# Swapping nanobody residues against a MarR-type protein

The surface this nanobody covers has two parts: an acidic helical patch with an adjoining loop, and the last helix with the tail that follows it. They belong to an HTH marR-type domain-containing protein from Alphaproteobacteria. All structures and binding effects here are computed, and none has been measured.

Target: MTERSLSDYLAYLVAQTHRKLHGDLERELQSEGVSVEQWRMLEVLSDRNGRSMGEIADLVLMNHPALTKMTDKMVARGLVHRAPDPQDQRRVLVYTTDRGKALFDRVRGHVEEQNSALEEHLGHKGSAALRKLLESVIEAGGEDRPIR

Starting nanobody: QVQLVESGGGLVQPGGSLRLSCAASGSGFSFRGMGWYRQAPGKQRELVAHINSYGSKRYADSVKGRFTISRDNAKNTVYLQMNSLKPEDTAVYYCNEAIYSSSSGDYYPLSGSGSWGQGTQVTVSS

Here is the predicted structure of the unmutated complex.
């Protein structure tokens, strides 16, 4: 017999929170034909600078095979393109296009509204406390490591 | 969206000190993790110090114990106190928002390869 139910575990509560917030935003973005992960890619490229696939994978929280498939689809849609890094021709970077930037600008309000609604639900102090606790968990075990 | 202006650099002798400032404009500064980067001639830009939104700090081995990052959210400003400066610290110093990745243990700037500010020059020479 277990002395704990599934909902007592913090990792499960975090997974449920992710499922709710991600699912809500997926539905909100559906009319624009954009997944949450695709929007994250457009967001991190929105300053029109290039990033490597490795950097993008870490930023959008995807493994490399899944990111490659998604990037290929976005290239086919004309939202992003690959080009050599002007500073190091051996590197290939991903860049947004005019169409990708326009799509990002068109949908950013939905994402900002979701975040604002969550912050309003928690209140200012609740939102600040949650952010601190989440950052602490994300960084746990790394606080003493030097920056490489 | 956020504009960042670095200042406080200069010419100092080895063993000297400088305090760099990074003034931010725009909203949301208090929720951002901020980093100081430096770039010496012919070298890649490197992150030397990071401070997260609630004040937890990390440093590169090359500067630990000599540099101190801090923030003043009321002034939307990040500082880098640099003590015991060495000729190897000679570089242009930049600030930028930096995101921690728990999967890689790395920090990534939110400006890609080309959208950095002008930076502030630090020169350590006798």
């Amino acid at each position: 017999m277990t002395e704990r139910s599934l909902s007592d575990y913090l990792a499960y509560l975090v997974a449920q929170t992710h499922r709710k917030l991600h699912g809500d935003l997926e539905r909100e973005l559906q009319s624009e034909g954009v997944s949450v992960e695709q929007w994250r890619m457009l967001e991190v490229l929105s300053d029109r600078n290039g990033r490597s696939m490795g950097e993008i994978a870490d930023l959008v929280l995807m493994n490399h095979p899944a990111l490659t498939k998604m990037t290929d689809k976005m290239v086919a849609r004309g939202l992003v393109h690959r080009a050599p890094d002007p500073q190091d021709q051996r590197r290939v970077l991903v860049y947004t296009t005019d169409r990708g930037k326009a799509l990002f600008d068109r949908v950013r309000g939905h994402v900002e509204e979701q975040n604002s609604a969550l912050e309003e639900h928690l209140g200012h102090k609740g939102s600040a406390a949650l952010r601190k606790l989440l950052e602490s968990v994300i960084e746990a075990g790394g606080e003493d490591r030097p920056i490489r | 969206q956020v504009q960042l202006v670095e200042s406080g650099g200069g010419l100092v002798q080895p063993g000297g000190s400088l305090r760099l400032s990074c003034a931010a404009s725009g909203s949301g500064f208090s929720f951002r993790g901020m980093g100081w980067y430096r770039q010496a001639p012919g070298k890649q830009r490197e992150l030397v110090a990071h401070i997260n939104s609630y004040g937890s700090k990390r440093y590169a081995d090359s500067v630990k114990g000599r540099f101190t990052i801090s923030r003043d959210n009321a002034k939307n400003t990040v500082y880098l106190q640099m003590n015991s400066l060495k000729p190897e610290d000679t570089a242009v110093y930049y600030c930028n928002e930096a995101i921690y990745s728990s999967s890689s243990g790395d920090y990534y700037p939110l400006s890609g390869s080309g959208s950095w500010g002008q930076g502030t020059q630090v020169t350590v020479s006798s």

Numbering runs sequentially along each chain, with no antibody scheme. Every swap is in the binder, and each variant is compared with the working design, meaning the best so far.

## 1. G105→A

G105 in CDR3 only grazes target R145. With G105→A in place, the binder is predicted to bind far more loosely. No reliable pose emerges. So faint a contact cannot explain this, but the loop may need a backbone shape that glycine allows. The starting design stays.

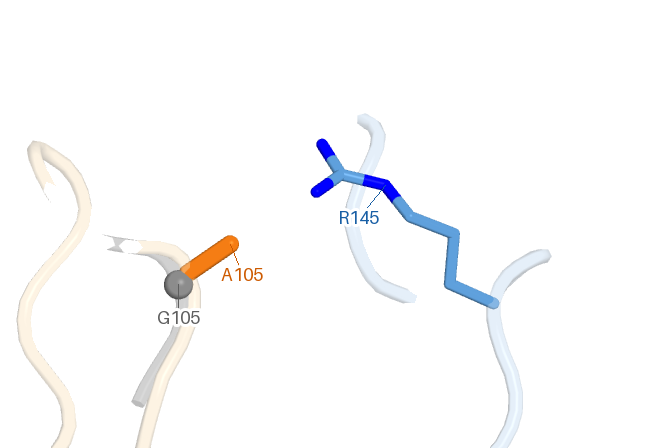
G105→A beside target R145, with the old side chain gray, the new one orange and target residues blue. In every panel, a dashed line is a polar contact in that particular model; the discussion ignores those that don't recur across predictions.

## 2. F31→W, S101→I, S111→T

F31 in CDR1 rests against target R131. In CDR3, S101 lies against target D58, and S111 brushes target D47 and R51. The modelled complex with all three swaps is likely tighter, and this becomes the working design.

W31 and I101 keep the same partners. T111 hydrogen-bonds to the backbone of target E43 and nestles against V44 and D47. Binder S102 picks up target I138, while binder I99 leaves target L59 and S103 loses its bond to target D58. Threonine's pairing of hydroxyl and methyl plausibly suits this site, but no swap can be credited alone.

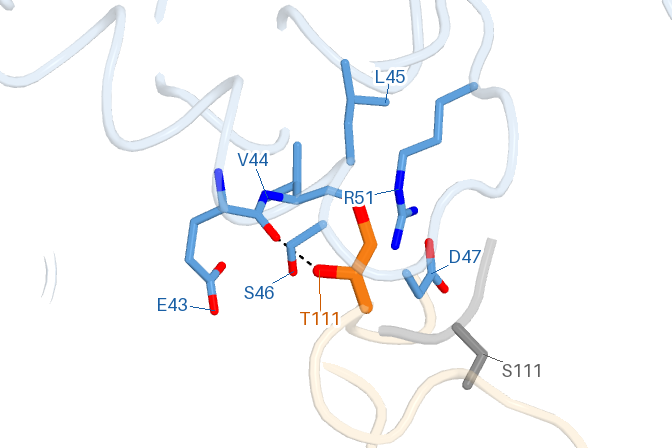
S111→T with target E43, V44, L45, S46, D47 and R51.

## 3. Y54→S

Y54 in CDR2 lies across target K132, E135 and S136. The prediction classes Y54→S as roughly affinity-neutral. Serine just reaches K132, so the ring's broad contact apparently contributes little net binding. The working design keeps tyrosine.

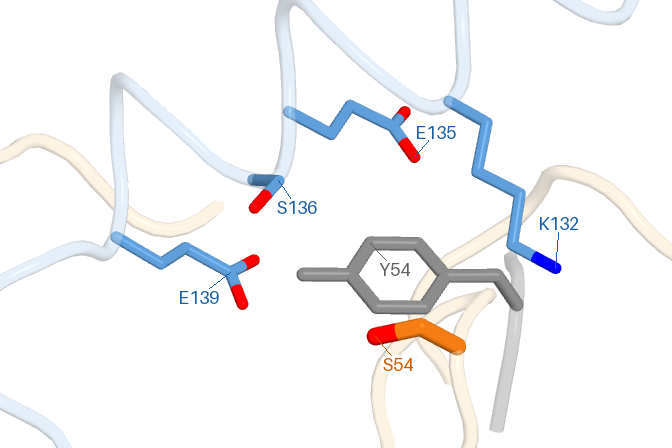
Y54→S with target K132, E135, S136 and E139.

## 4. P109→I

The backbone of P109 in CDR3 hydrogen-bonds to target R51. Once P109→I is made, the binder is expected to bind more loosely, so proline stays.

I109 has no lasting contact, and the S104 bond to target D58 and the S102 contact with target I138 disappear. New salt bridges, from binder R58 to target E139 and binder D106 to target R145, do not compensate. Proline's rigidity probably helps position the loop.

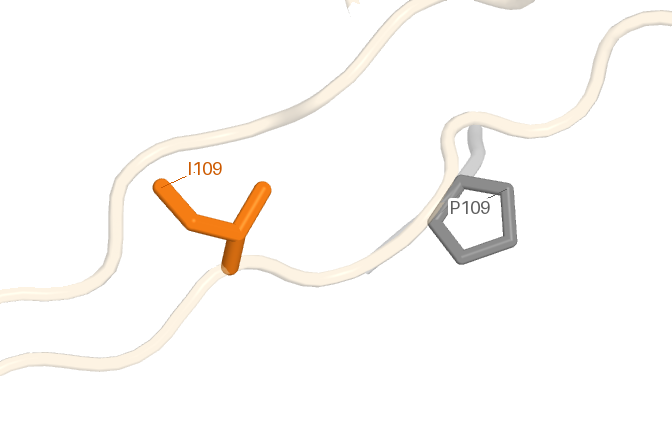
P109→I, with the old binder overlaid on the new pose.

## 5. Y107→F, G114→E

In CDR3, Y107 leans on target I147, and G114 skims target D47 and N49. The complex bearing both swaps is predicted to be much looser, and both are dropped. The variant has no dependable pose. Glutamate could be repelled by target D47 or restrict the loop, though this pair cannot separate the causes.

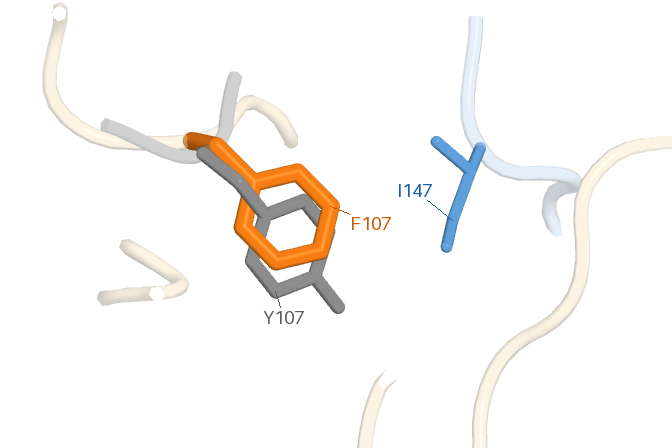
Y107→F beside target I147, with the variant overlaid on the earlier design's pose.

## 6. I101→K

I101 in CDR3 sits against target D58. I101→K comes out as strongly affinity-reducing in the prediction and is discarded. Lysine looks like a natural partner for aspartate, yet no convincing pose forms. Serine and isoleucine both allow one, so lysine's length or charge may be the problem.

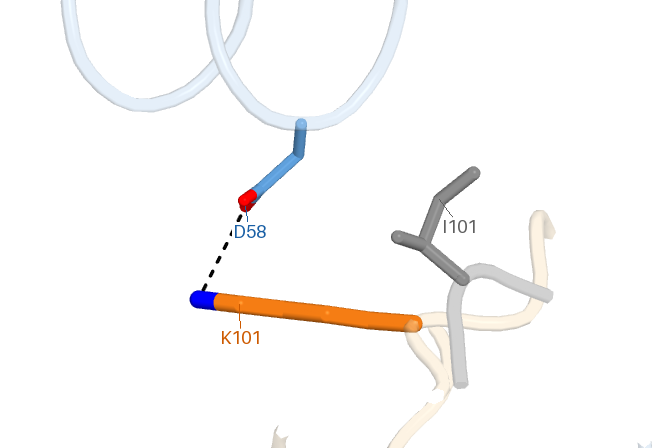
I101→K beside target D58.

## 7. S53→P, T111→S

S53 in CDR2 hydrogen-bonds to target E135, while T111 in CDR3 engages target E43, V44 and D47. With these swaps, predicted binding is far weaker, and neither is kept.

P53 makes no stable contact, and S111 only brushes target V44, D47 and R51. Target S136 and I138 also lose their binder partners. Proline has no hydroxyl and serine lacks threonine's methyl, so either change could be responsible.

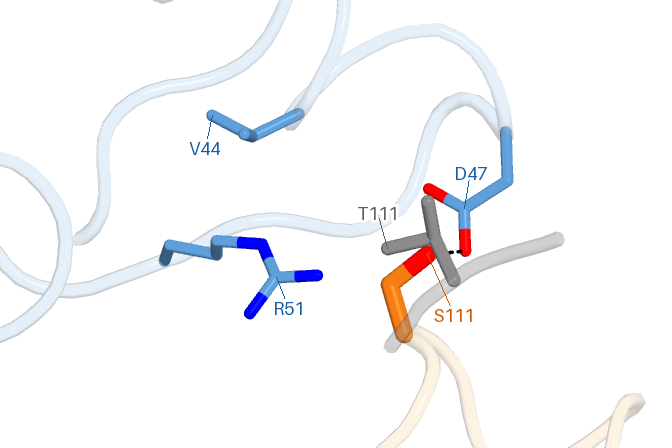
T111→S with target V44, D47 and R51, the old binder overlaid on the new pose.

## 8. S104→Y

S104 in CDR3 hydrogen-bonds to target D58. The computed complex with S104→Y is likely much looser, so serine remains. Tyrosine rests against D58 without bonding to it, presumably because the ring carries its hydroxyl too far out. Binder D106 is no longer close to that like-charged aspartate, but this brings no rescue.

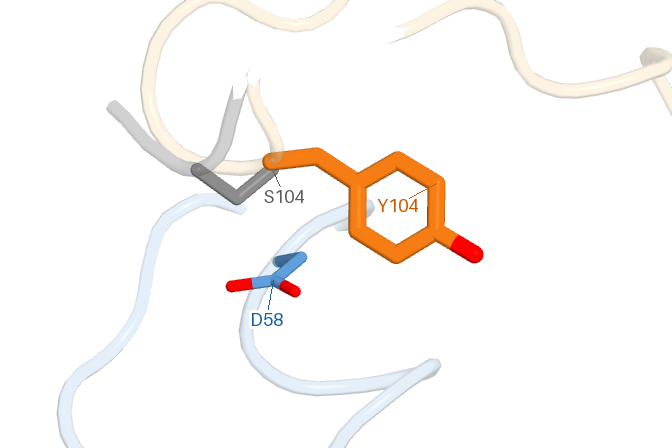
S104→Y beside target D58.

## 9. N52→K, Y59→F, D106→T

In CDR2, N52 hydrogen-bonds to target E139, and Y59 pairs backbone to backbone with target I147. D106 in CDR3 forms a salt bridge with target R148 but sits near the like-charged target D58. The predicted effect on affinity is about neutral, and the working design is unchanged.

K52 makes a salt bridge with E139, and binder Y107 gains a backbone bond to R148. Meanwhile F59 and T106 retain only faint contact with I147 and R148, respectively. Gains and losses may cancel.

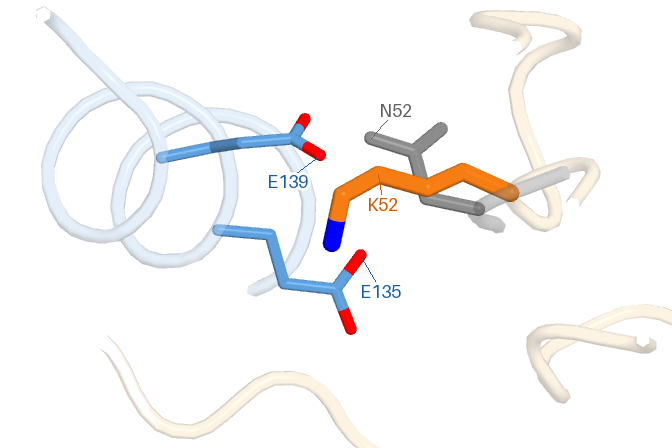
N52→K with target E135 and E139.

## 10. S104→N

This swap again replaces the serine that bonds to target D58. Carrying S104→N, the binder is predicted to hold the target far more loosely, and the variant is set aside. Asparagine can donate hydrogen bonds, but here it finds no steady partner. As with tyrosine, reach and geometry seem to matter more than simply having a donor.

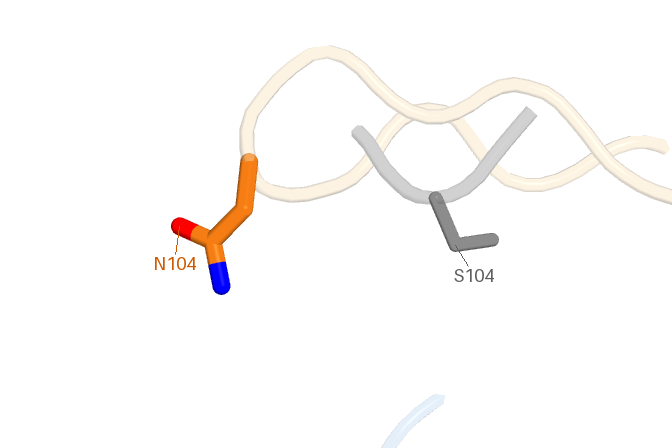
S104→N, with the old binder overlaid on the new pose.

## 11. R58→K, Y59→F, S102→W

R58 in CDR2 bonds to the backbone of target G142 and lies along target E143, R145 and I147. Its neighbour Y59 pairs with the I147 backbone, and S102 in CDR3 touches target I138. The resulting complex is expected to be far looser, so nothing carries forward.

No trustworthy pose is found. Y59→F was compatible with a pose in variant 9, which casts more suspicion on losing arginine's broad guanidinium group or adding tryptophan's bulk.

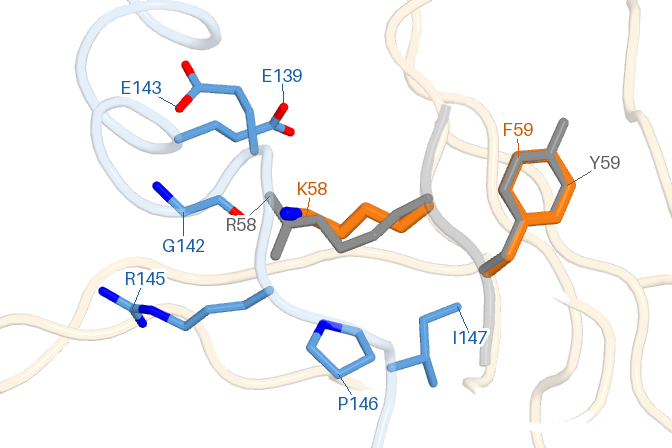
R58→K and Y59→F with target E139, G142, E143, R145, P146 and I147, the variant overlaid on the earlier design's pose.

## 12. Y59→T, S104→T

Y59 in CDR2 makes the backbone bond to target I147, and S104 in CDR3 bonds to target D58. The pair is classed as affinity-reducing by the prediction and is not retained.

T59 hardly contacts I147, and T104 touches D58 without a hydrogen bond. Even an extra methyl may misalign the hydroxyl at 104, although the lost backbone bond could also account for the decline.

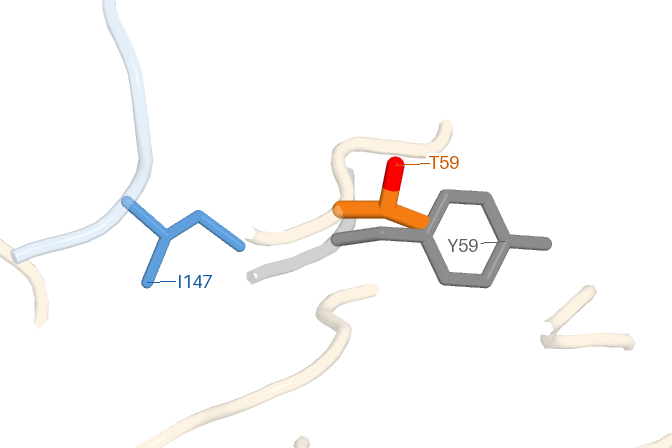
Y59→T beside target I147.

## 13. S53→I, S102→N, T111→V

S53 in CDR2 bonds to target E135. In CDR3, S102 touches target I138, and T111 bonds to the target E43 backbone. After these swaps, modelled binding is much weaker, and all are dropped.

The variant has no well-defined pose. Isoleucine and valine cannot make the side-chain hydrogen bonds they replace, and asparagine may crowd I138, but their shares are unknown.

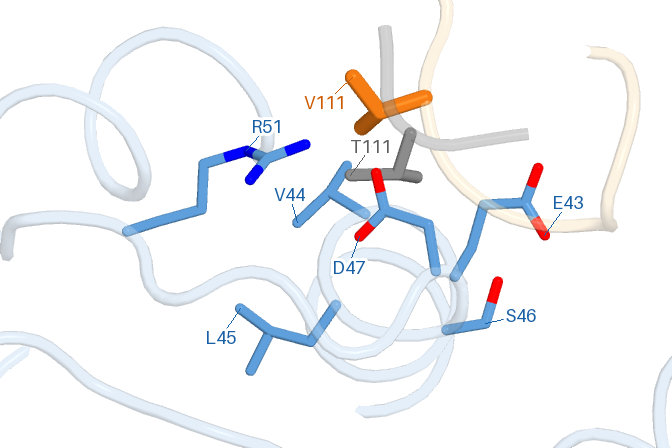
T111→V with target E43, V44, L45, S46, D47 and R51.

## 14. D106→S, Y107→F

In CDR3, D106 sits near target D58 and forms a salt bridge with target R148, while Y107 rests on target I147. The complex with both swaps is predicted to be tighter, making this the working design.

S106 only grazes D58, and F107 keeps the I147 contact. Removing charge repulsion may outweigh the lost salt bridge, and phenylalanine suits a nonpolar partner, but neither effect is isolated. The result also points to G114→E as the likelier problem in variant 5.

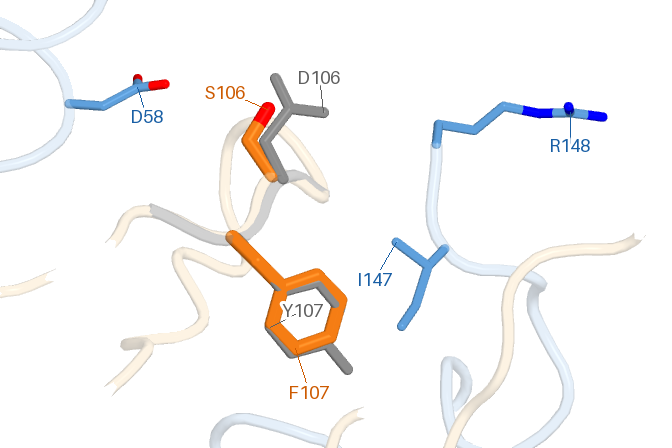
D106→S and Y107→F with target D58, I147 and R148.

## 15. Y108→F

Y108 in CDR3 spreads over target E55, D58 and L59 and hydrogen-bonds to D58. Y108→F is computed to reduce affinity, so tyrosine stays. The ring keeps its packing, but its bond to D58 goes, as does the one from binder S104. The tyrosine hydroxyl probably helps organize both interactions.

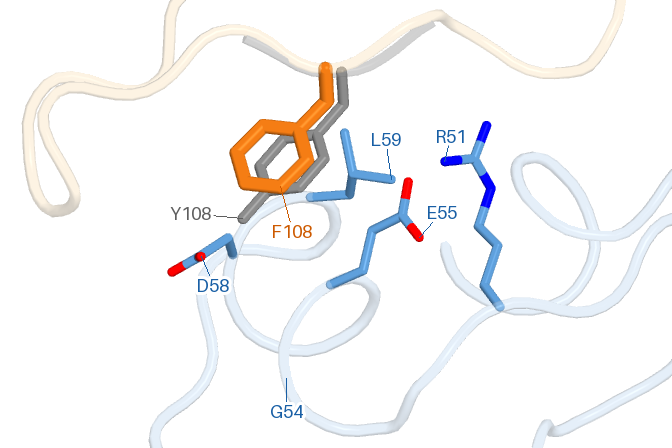
Y108→F with target R51, G54, E55, D58 and L59.

## 16. N52→L, S53→P, G114→N

In CDR2, N52 and S53 hydrogen-bond to target E139 and E135, respectively. G114 in CDR3 skims target D47. With this trio, the binder is expected to bind far more loosely, and the working design stands.

L52 and P53 touch the same glutamates without bonding, and N114 has no consistent contact. Binder R58 and S104 gain contacts with the target's tail, to no avail. Covering carboxylates without supplying donors is a plausible cost, and losing glycine may add to it.

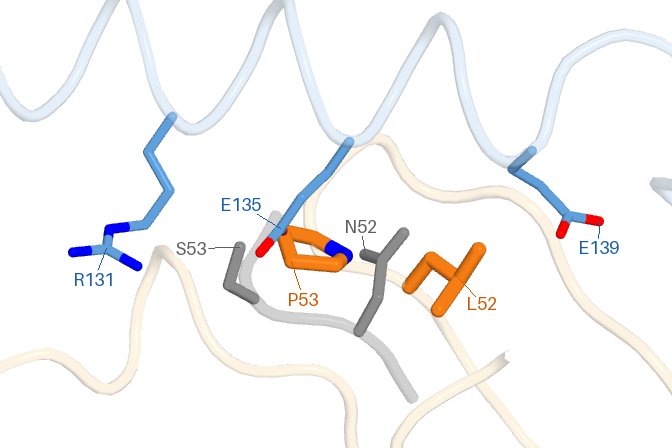
N52→L and S53→P with target R131, E135 and E139.

## 17. S113→Y

S113 in CDR3 has no steady contact with the target. The modelled complex bearing S113→Y is likely tighter, and the swap is kept. Y113 has no stable contact either, so direct interactions do not explain the gain. The T111 bond to the target E43 backbone, which had lapsed, reappears, suggesting an indirect effect on loop shape.

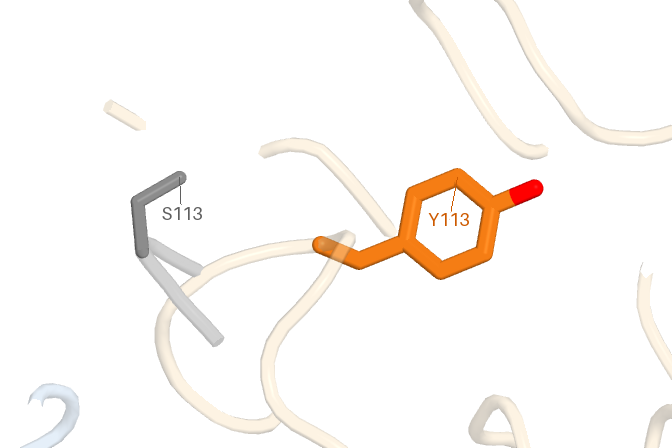
S113→Y, with the old binder overlaid on the new pose.

## The resulting design

Variant 17 is the best overall, combining F31→W, S101→I, D106→S, Y107→F, S111→T and S113→Y. It has a confidently modelled interface and is predicted to bind far better than the start.

Final nanobody: QVQLVESGGGLVQPGGSLRLSCAASGSGFSWRGMGWYRQAPGKQRELVAHINSYGSKRYADSVKGRFTISRDNAKNTVYLQMNSLKPEDTAVYYCNEAIYISSSGSFYPLTGYGSWGQGTQVTVSS

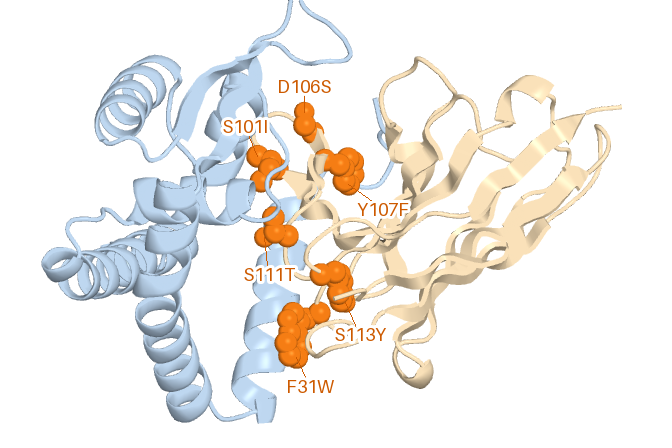
The final complex, with the target pale blue, the binder pale orange and side chains that differ from the start as orange spheres.

## What this target wants from a binder

The predictions favor well-placed, uncharged hydrogen-bond donors against the acidic patch. Single swaps support serine at binder 104 and tyrosine at 108, both aimed at target D58. They also favor G105, P109 and Y113, probably for CDR3 shape.

Evidence from combined swaps is less certain. It favors T111 against target E43 and V44, donors at binder 52 and 53 for target E139 and E135, and a small residue at 102 beside target I138. Along the target's tail, it supports binder R58 and F107, with neutral serine at 106. W31 and I101 provide packing against target R131 and D58, while the ring at binder 54 appears dispensable.

The predictions argue against lysine at 101, larger residues at 104 or 105, stripping hydroxyls that bond to the target and, more tentatively, replacing G114.